Antibody mutations at a Callorhinchus milii TNFR-Cys domain

The site on this TNFR-Cys domain-containing protein from Callorhinchus milii poses a mixed chemical problem. Leucine, valine and tryptophan side chains share a surface of strands and loops with arginine, histidine and exposed backbone. An antibody has to cover the nonpolar parts while supplying partners for any polar groups that it takes away from water.

Target sequence: MGLNPGFLLFFTWPLVDVMTVDDCQEHEYWAEGGNCVACKECGAGLELSQDCGFGTGGDGQCVRCGHNRYKETWGFGKCKRCLSCSLFNRLQKSNCTALSNSVCGDCLVG

Starting antibody Fv: VH: QVQLQESGPGLVKPSQTLSLTCTVSAYSISGGPLWNWIRQHPGKGLEWIGYIFYSGRTNYNPSLKSRVTISRDTSKNQFSLKLSSVTAADTAVYYCAREDFDLGIDSWGQGTTLTVSS VL: DIQMTQSPSSLSASVGDRVTITCRASQNISDFLAWYQQKPGKVPKPLIYSASKLHSGVPSRFSGSGSGTDFTLTISSLQPEDVATYFCHQYYSYPSTFGAGTKLELK

A model of the two together, with the target as the first chain:
């Protein structure tokens, strides 16, 4: 950018990086105040009380997996639905718990 | 039948660190899921202090988080509480307890009284 | 934090009476509510889990009901050995929290 004598001075404003909700990553939400904040992680058997990620959601509580749901590991994500062994025509070898899926055994006969 | 027994000092001076140990028998603490410390203040209800998960991760009551450390020694089948900078307000009966995600607390320790006094 | 409001704080009843104790959660806790019995000078003992299910060895005169925010412990016919303080406990969200207790005495 050149200036000739007699021209008015041009002021270049510095480009200011403005964050938007679209800048939030998979495990971040758009907080009040206009920035991305890390989603809360929850322990095994627990999930965040609201969705969180890609700019949506917010600061929630770690709450118990609902009945017939489980989450085996600490981290992000929602509890998953346990298998129903009877729907697969199998005996139930171990029960669904908040920490672990059902384990199915032998086929049901008859 | 799982059994839990607290051990530690009965008396601690203000500003010191309380250290309690829970010895678990007839069940492995690696079997989990949650190993809790809970206290009962004189004439008051129960307060959850925190837990250590069977994997070793911890969760603490935010009201105490800056002063609490819960740890475990799986080789001795024990888990422990350290509470720093104690005051008279920390005087209570301290319980260790096993918690199941479905059953809630299914086993309580015998309780140990901590008195904070000059 | 989820606050648990337990009522009444104390209660006197006669042997054979039906006793009802209530617990209200400040937020929906589904059915993740337990009841504990603490006899004088003793440690708490599990009574009820999942709002309505009896722990092993608990007499059938004890029952629990409720879901969401309002919960009830009932003793259908009070016995002398039921003199205790009763606590509710939400284990839905951490920090888990307890009611202040209901002290039950004989008339």
């Amino acid at each position: 950018m050149g200036l000739n004598p007699g021209f008015l001075l041009f002021f270049t404003w510095p480009l200011v990086d403005v964050m938007t909700v679209d800048d939030c990553q998979e495990h971040e939400y758009w907080a009040e105040g206009g920035n991305c904040v890390a989603c809360k992680e929850c322990g095994a058997g627990l999930e965040l009380s609201q969705d969180c990620g890609f700019g949506t959601g917010g600061d929630g509580q770690c709450v118990r997996c609902g009945h017939n749901r489980y989450k085996e590991t600490w981290g992000f994500g929602k509890c998953k639905r346990c298998l129903s062994c009877s729907l697969f025509n199998r005996l139930q070898k171990s029960n669904c718990t908040a920490l672990s899926n059902s384990v199915c055994g032998d086929c049901l006969v008859g | 039948q799982v059994q839990l027994q607290e051990s530690g000092p009965g008396l601690v001076k203000p500003s010191q660190t309380l250290s309690l140990t829970c010895t678990v028998s007839a069940y492995s603490i690696s079997g989990g899921p949650l190993w809790n410390w809970i206290r009962q203040h004189p004439g008051k209800g129960l307060e959850w202090i925190g837990y250590i998960f069977y994997s070793g991760r911890t969760n603490y009551n935010p009201s105490l988080k800056s002063r609490v450390t819960i740890s475990r020694d799986t080789s001795k089948n024990q888990f422990s509480l350290k509470l720093s900078s104690v005051t008279a307000a920390d005087t209570a009966v301290y319980y260790c307890a096993r918690e199941d995600f479905d059953l809630g607390i299914d086993s309580w320790g015998q309780g140990t009284t901590l008195t904070v006094s000059s | 934090d989820i606050q648990m409001t337990q009522s009444p704080s104390s209660l006197s009843a006669s042997v054979g009476d039906r006793v009802t104790i209530t617990c209200r959660a400040s937020q929906n806790i589904s059915d993740f509510l337990a009841w504990y019995q603490q006899k004088p000078g003793k440690v708490p003992k599990p009574l009820i889990y999942s709002a309505s299910k009896l722990h092993s060895g608990v007499p059938s005169r004890f029952s629990g009901s409720g879901s969401g925010t309002d919960f009830t412990l009932t003793i259908s016919s009070l016995q002398p050995e039921d003199v205790a303080t009763y606590f509710c406990h939400q284990y839905y969200s951490y920090p888990s929290t307890f009611g202040a207790g209901t002290k039950l005495e004989l008339k």

Residues are numbered sequentially along each chain, without an antibody numbering scheme. However reasonable they seem, the structures and binding effects described here are computed and have not been measured.

In the starting model, heavy-chain F53, Y54 and F101 gather around target L99, and heavy-chain R57 lies against target W74. Light-chain CDR-L1 meets target R64 and H67, while CDR-L3 runs beside the target stretch from Q61 to R64. Each trial is made from and compared with the current lead, which at first is the starting design.

Trial 1. Light-chain F32V is predicted to diminish binding greatly. In the current lead, this CDR-L1 ring rests against target R64 and H67, whose flat side-chain groups make good partners for an aromatic face. The variant cannot be placed reliably on the target, but valine is probably too short to cover the same surface.

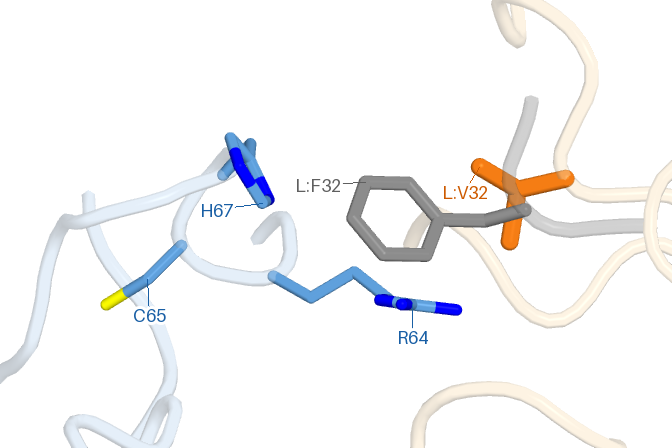
Light-chain F32V beside target R64, C65 and H67, with the old side chain in gray, the new one in orange and the target residues in blue. In every panel, a dashed line is a polar contact in that particular model; the description keeps to bonds found in a majority of the models.

Trial 2. With heavy-chain F101V, the antibody is predicted to bind more weakly. This CDR-H3 phenylalanine nestles among target G45, R64, A98 and L99 and has a backbone hydrogen bond with R64. The valine's contacts are uncertain, although a small branched side chain would presumably leave much of that largely nonpolar patch uncovered.

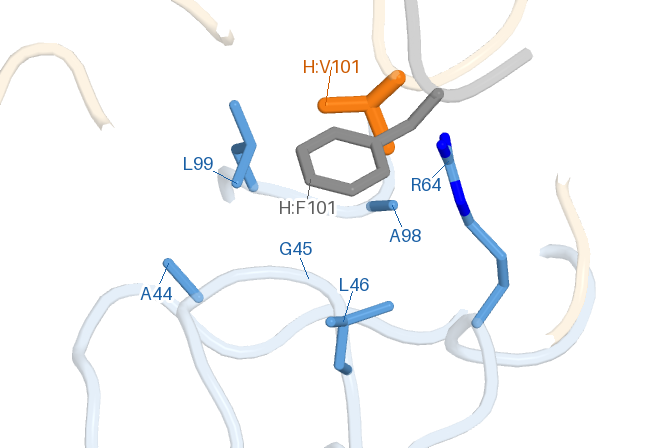
Heavy-chain F101V among target G45, R64, A98 and L99.

Trial 3. Heavy-chain R57K with light-chain D31L/Y91G is predicted to bind far more weakly. In the current lead, heavy-chain R57 in CDR-H2 leans on target W74, light-chain D31 hydrogen-bonds to target H67, and light-chain Y91 grazes target R64. Lysine lacks arginine's flat guanidinium, leucine has no hydrogen-bonding side chain, and glycine may loosen CDR-L3. No dependable complex emerges, and any of these could be responsible.

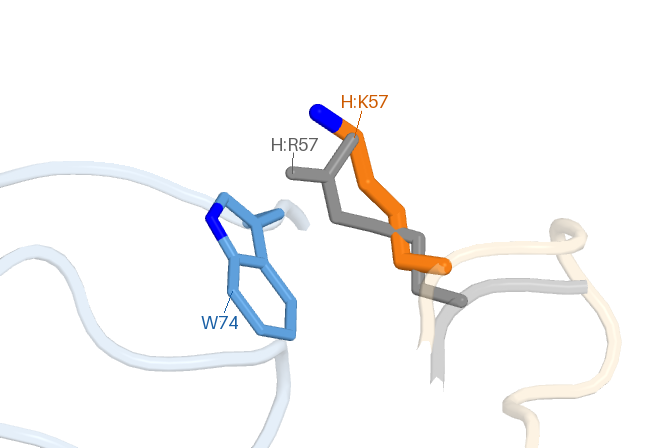
Heavy-chain R57K next to target W74.

Trial 4. Pairing heavy-chain Y54N with light-chain D31Y is predicted to diminish binding sharply. The first mutation removes a CDR-H2 ring that touches target L99. The second puts a bulky ring where a compact carboxylate hydrogen-bonds to target H67. Lost nonpolar contact and crowding are both possible causes, but the variant's placement is too uncertain to distinguish them.

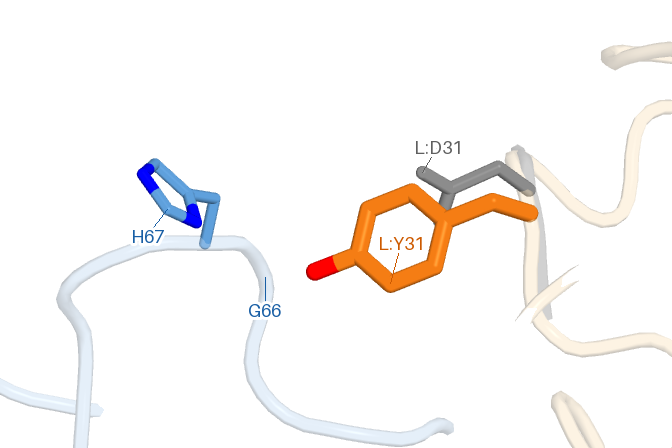
Light-chain D31Y near target G66 and H67.

Trial 5. Heavy-chain F53Y with light-chain Y91F/Y92W is predicted to leave binding about the same. The new heavy-chain tyrosine hydrogen-bonds to the backbone of target A44 and exchanges contact with target L99 for G43. Light-chain F91 lies more fully against target R64 and gains a backbone hydrogen bond with it. Light-chain W92 keeps its contact with target V63 and its backbone pairing with R64, and now also rests on that arginine. These positions appear to accept other aromatics, at least together, but the added contacts bring no net benefit and the mutations are not kept.

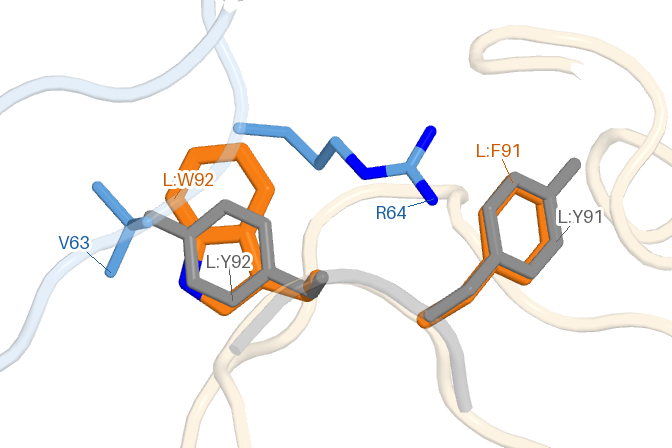
Light-chain Y91F/Y92W beside target V63 and R64.

Trial 6. The variant carrying heavy-chain Y54D and light-chain Y92L is predicted to bind much more weakly. Aspartate brings a charge to a position that meets nonpolar target L99. Leucine stays hydrophobic but lacks the broad ring that covers target V63. The new contacts cannot be established, and neither mutation is tested alone.

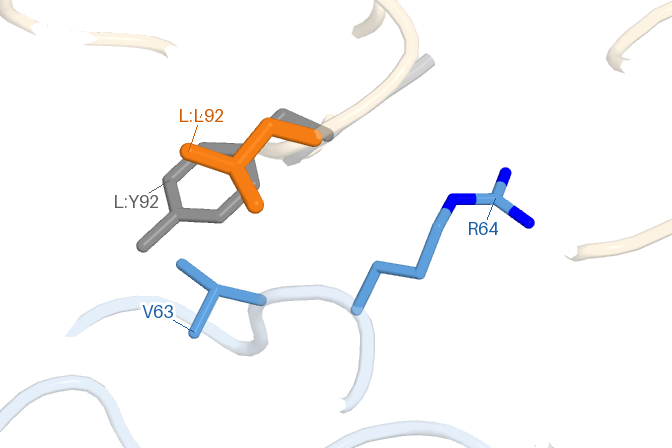
Light-chain Y92L with target V63 and R64.

Trial 7. Heavy-chain Y54L/F101T plus light-chain F32Q is predicted to diminish binding severely. Rings disappear at once from beside target L99, from the patch around target G45 and A98, and from target R64 and H67. The model gives no trustworthy arrangement for the variant, but its smaller and partly polar replacements probably cover too little of the site.

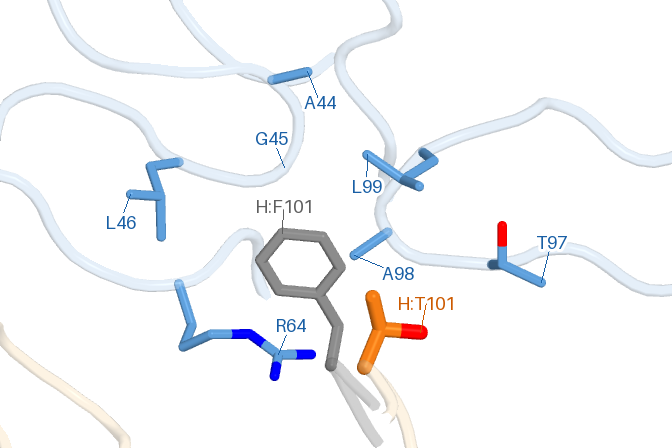
Heavy-chain F101T, superimposed on the earlier design's pose, among target G45, R64, A98 and L99.

Trial 8. Heavy-chain D106E with light-chain D31E is predicted to diminish binding. Each mutation keeps the charge and adds a methylene group. Heavy-chain D106 in CDR-H3 has no lasting contact with the target, whereas light-chain D31 touches and hydrogen-bonds to target H67. That bond may depend on side-chain length, although with the new geometry unresolved, an indirect effect on CDR-H3 is also possible.

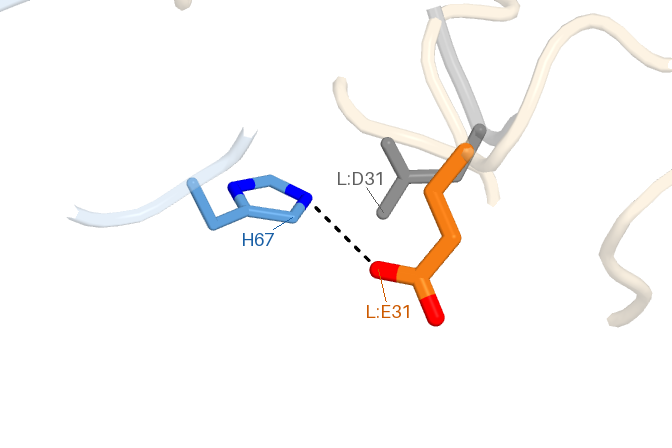
Light-chain D31E beside target H67.

Trial 9. Heavy-chain F101S gives an antibody that is predicted to bind more weakly. Serine is small and polar, a poor substitute for a ring lying among target G45, R64, A98 and L99. Its own position is uncertain, but the similar result with valine in trial 2 suggests that the missing ring matters more than the added polarity.

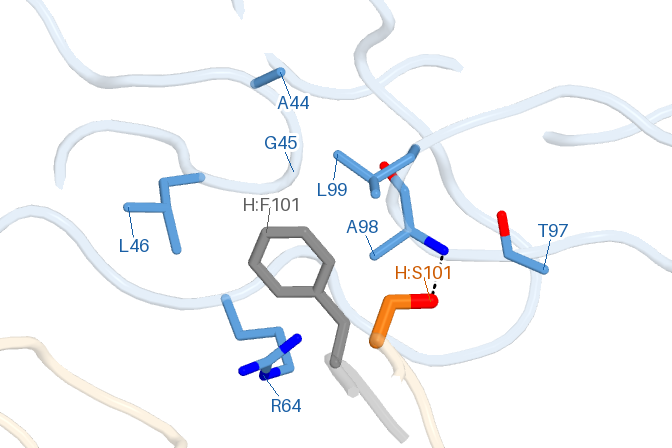
Heavy-chain F101S near target G45, R64, A98 and L99.

Trial 10. Light-chain Y92D is predicted to diminish binding by a wide margin. The tyrosine covers target V63 while its backbone hydrogen-bonds to that of target R64. Aspartate could in principle keep the backbone bond, but it would put a charge beside a hydrophobic side chain. This mismatch is a likely explanation, though there is no reliable model of the variant complex to confirm it.

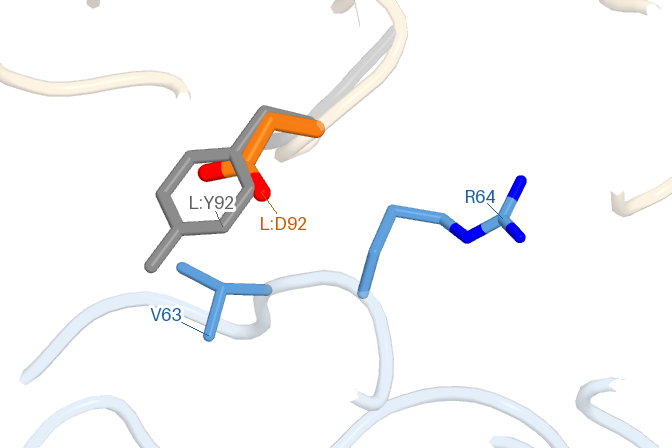
Light-chain Y92D, overlaid on the earlier design's pose, beside target V63 and R64.

Trial 11. Combining heavy-chain F101S and light-chain F32V is predicted to diminish binding greatly. Both original rings touch target R64, and each mutation is already unfavorable alone. The variant has no well-defined position on the target, consistent with a loss of support around that arginine. The starting design remains the current lead.

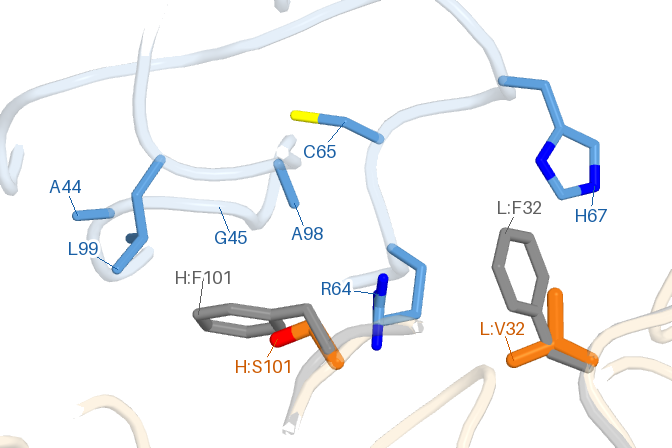
Heavy-chain F101S and light-chain F32V, placed on the earlier design's pose, with target R64, H67, A98 and L99.

Trial 12. With light-chain Y94V, the antibody is predicted to bind far more tightly. The CDR-L3 tyrosine touches target L46, whereas the valine settles against target C62 and forms a backbone-to-backbone hydrogen bond with it. Heavy-chain F53 also shifts, leaving target A44 and L99 for G43. The smaller, beta-branched residue favors an extended backbone and may let the loop fit more closely along the target strand. This variant becomes the current lead.

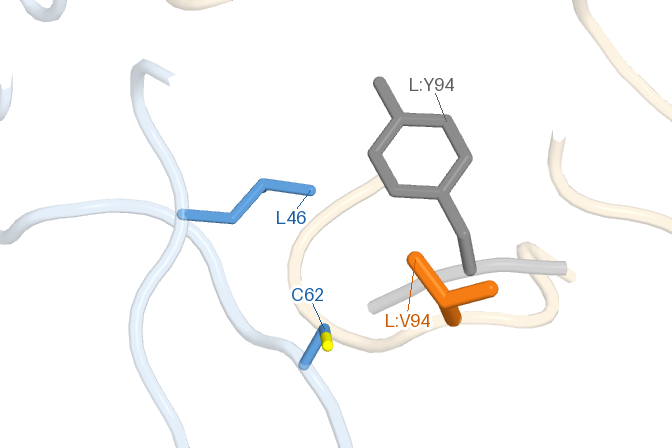
Light-chain Y94V with target L46 and C62.

Trial 13. Heavy-chain G32N/S55D is predicted to boost binding. Neither position, in CDR-H1 and CDR-H2 respectively, holds a persistent contact with the target before or after mutation, so the contacts do not explain the gain. An effect on loop shape or overall charge is conceivable. Both mutations are carried forward.

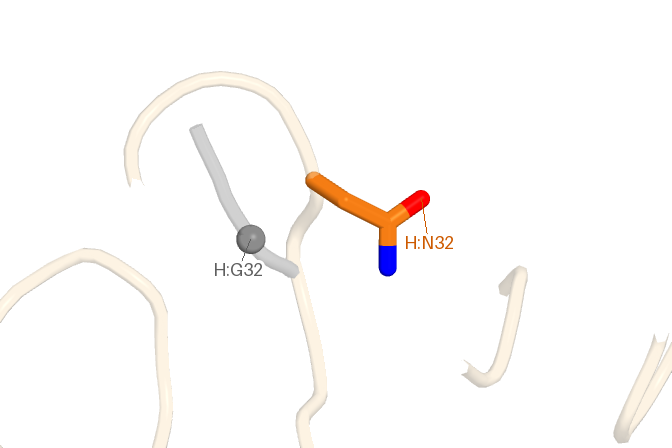
Heavy-chain G32N, with no target residue near enough to be shown.

Trial 14. Predicted binding is essentially unchanged by heavy-chain Y54L. The leucine gives up the tyrosine's contact with target L99, while neighboring heavy-chain F53 moves from target G43 and L46 back to A44 and L99. That shift may compensate for the missing ring. The result hints that the other mutations account for the loss in trial 7, although the background differs. The current lead keeps its tyrosine.

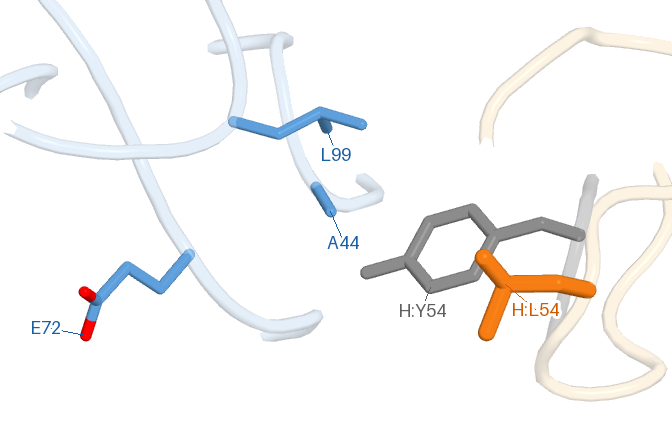
Heavy-chain Y54L near target A44, E72 and L99.

Trial 15. Adding heavy-chain T58A/D102E and light-chain S93A is predicted to boost binding. In CDR-L3, a hydrogen bond from serine to target Q61 gives way to simple contact between alanine and that residue. Heavy-chain A58 only brushes target W74, and heavy-chain position 102 has no stable contact with either acid in place. The serine's bond may do little more than repay its loss of water, but no single mutation can be credited. All three enter the current lead.

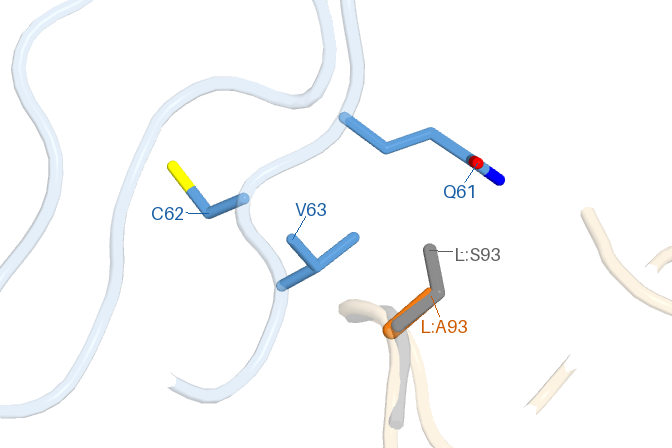
Light-chain S93A beside target Q61, C62 and V63.

Trial 16. Heavy-chain F53Y/F101Y with light-chain Y92S is predicted to bind more weakly. Heavy-chain Y101 retains the backbone hydrogen bond with target R64 and still touches A98, but loses the close fit against G45, L46, R64 and L99. Light-chain S92 likewise keeps its backbone bond while losing contact with target V63. Heavy-chain Y53 gains a hydrogen bond to the backbone of target A44, and heavy-chain N32 reaches target L99. These gains apparently fail to offset the lost side-chain contact, and the set is dropped.

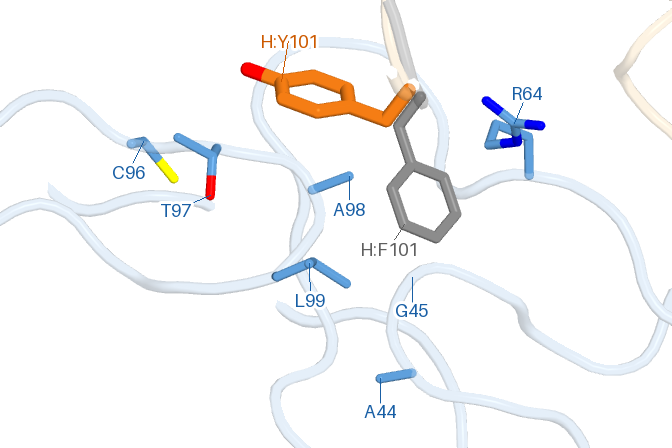
Heavy-chain F101Y among target G45, R64, A98 and L99.

Trial 17. The light-chain F32Y variant is predicted to bind about as tightly as the current lead. The ring stays against target R64 and trades H67 for G66, while heavy-chain Y54 gains a hydrogen bond to the backbone of target E72. Set beside the valine result in trial 1, this suggests that the useful feature is an aromatic face on the arginine. The mutation is not adopted.

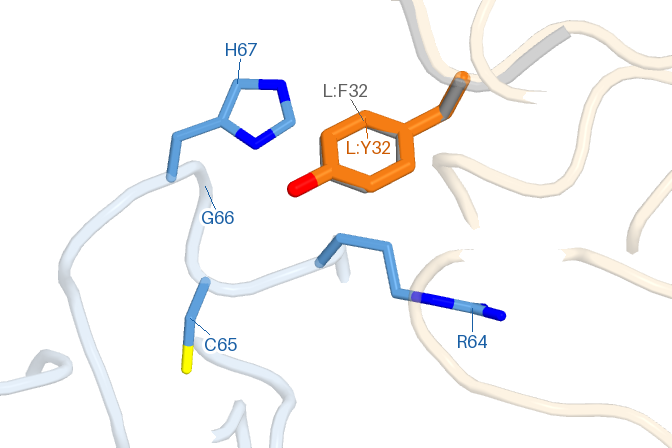
Light-chain F32Y beside target R64, C65, G66 and H67.

Trial 18. Heavy-chain Y54W makes no clear difference to predicted binding. The larger ring keeps contact with target L99 and extends to A44. Heavy-chain N32 also meets target L99, and heavy-chain F101 reaches target A44. As in trial 5, added contact brings no evident advantage, and the current lead stands.

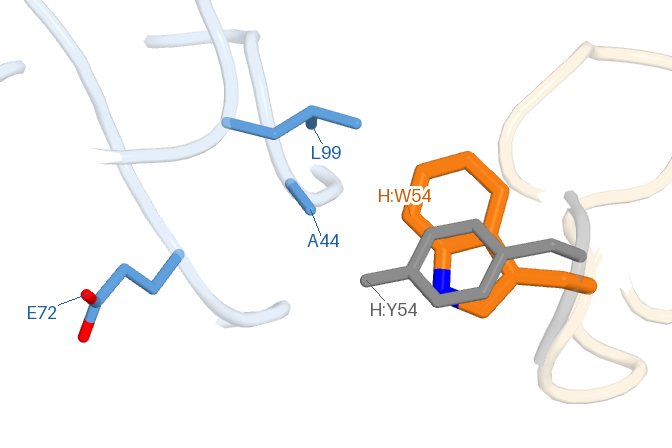
Heavy-chain Y54W near target A44, E72 and L99.

The best design overall comes from trial 15 and carries heavy-chain G32N/S55D/T58A/D102E and light-chain S93A/Y94V. It is predicted to bind far more tightly than the starting antibody, and its interface is modelled with confidence.

Final sequence: VH: QVQLQESGPGLVKPSQTLSLTCTVSAYSISGNPLWNWIRQHPGKGLEWIGYIFYDGRANYNPSLKSRVTISRDTSKNQFSLKLSSVTAADTAVYYCAREDFELGIDSWGQGTTLTVSS VL: DIQMTQSPSSLSASVGDRVTITCRASQNISDFLAWYQQKPGKVPKPLIYSASKLHSGVPSRFSGSGSGTDFTLTISSLQPEDVATYFCHQYYAVPSTFGAGTKLELK

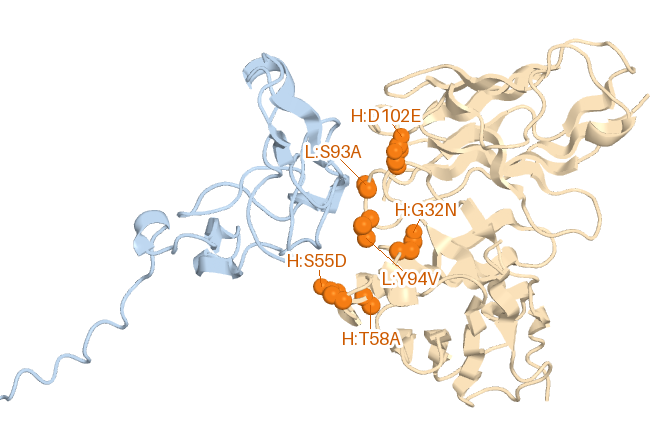
The whole final complex, with the target in pale blue, the antibody in pale orange and the side chains that differ from the start as orange spheres.

The predictions favor an interface built around target R64. In the final model, heavy-chain F101 and light-chain F32 and Y91 lie against this arginine, and heavy-chain E99 forms a salt bridge with it. Phenylalanine is the preferred residue among those tried at heavy-chain 101, where it also covers target L46, A98 and L99. Light-chain 32 accepts phenylalanine or tyrosine, and light-chain 92 appears to need a large aromatic over target V63.

Further along CDR-L3, the predictions favor compact side chains. Valine at light-chain 94, with its backbone paired to target C62, gives the only gain traceable to a single mutation, and alanine is accommodated at 93. Heavy-chain 54 is more permissive, taking tyrosine, leucine or tryptophan. Heavy-chain F53 and R57 cover target W74, and light-chain D31 hydrogen-bonds to target H67. These are reasonable to retain, although they are only changed alongside other mutations.

The changes to avoid, on these predictions, are small or polar nonaromatic replacements for the rings at heavy-chain 101 and light-chain 32 and 92, including an acid beside target V63.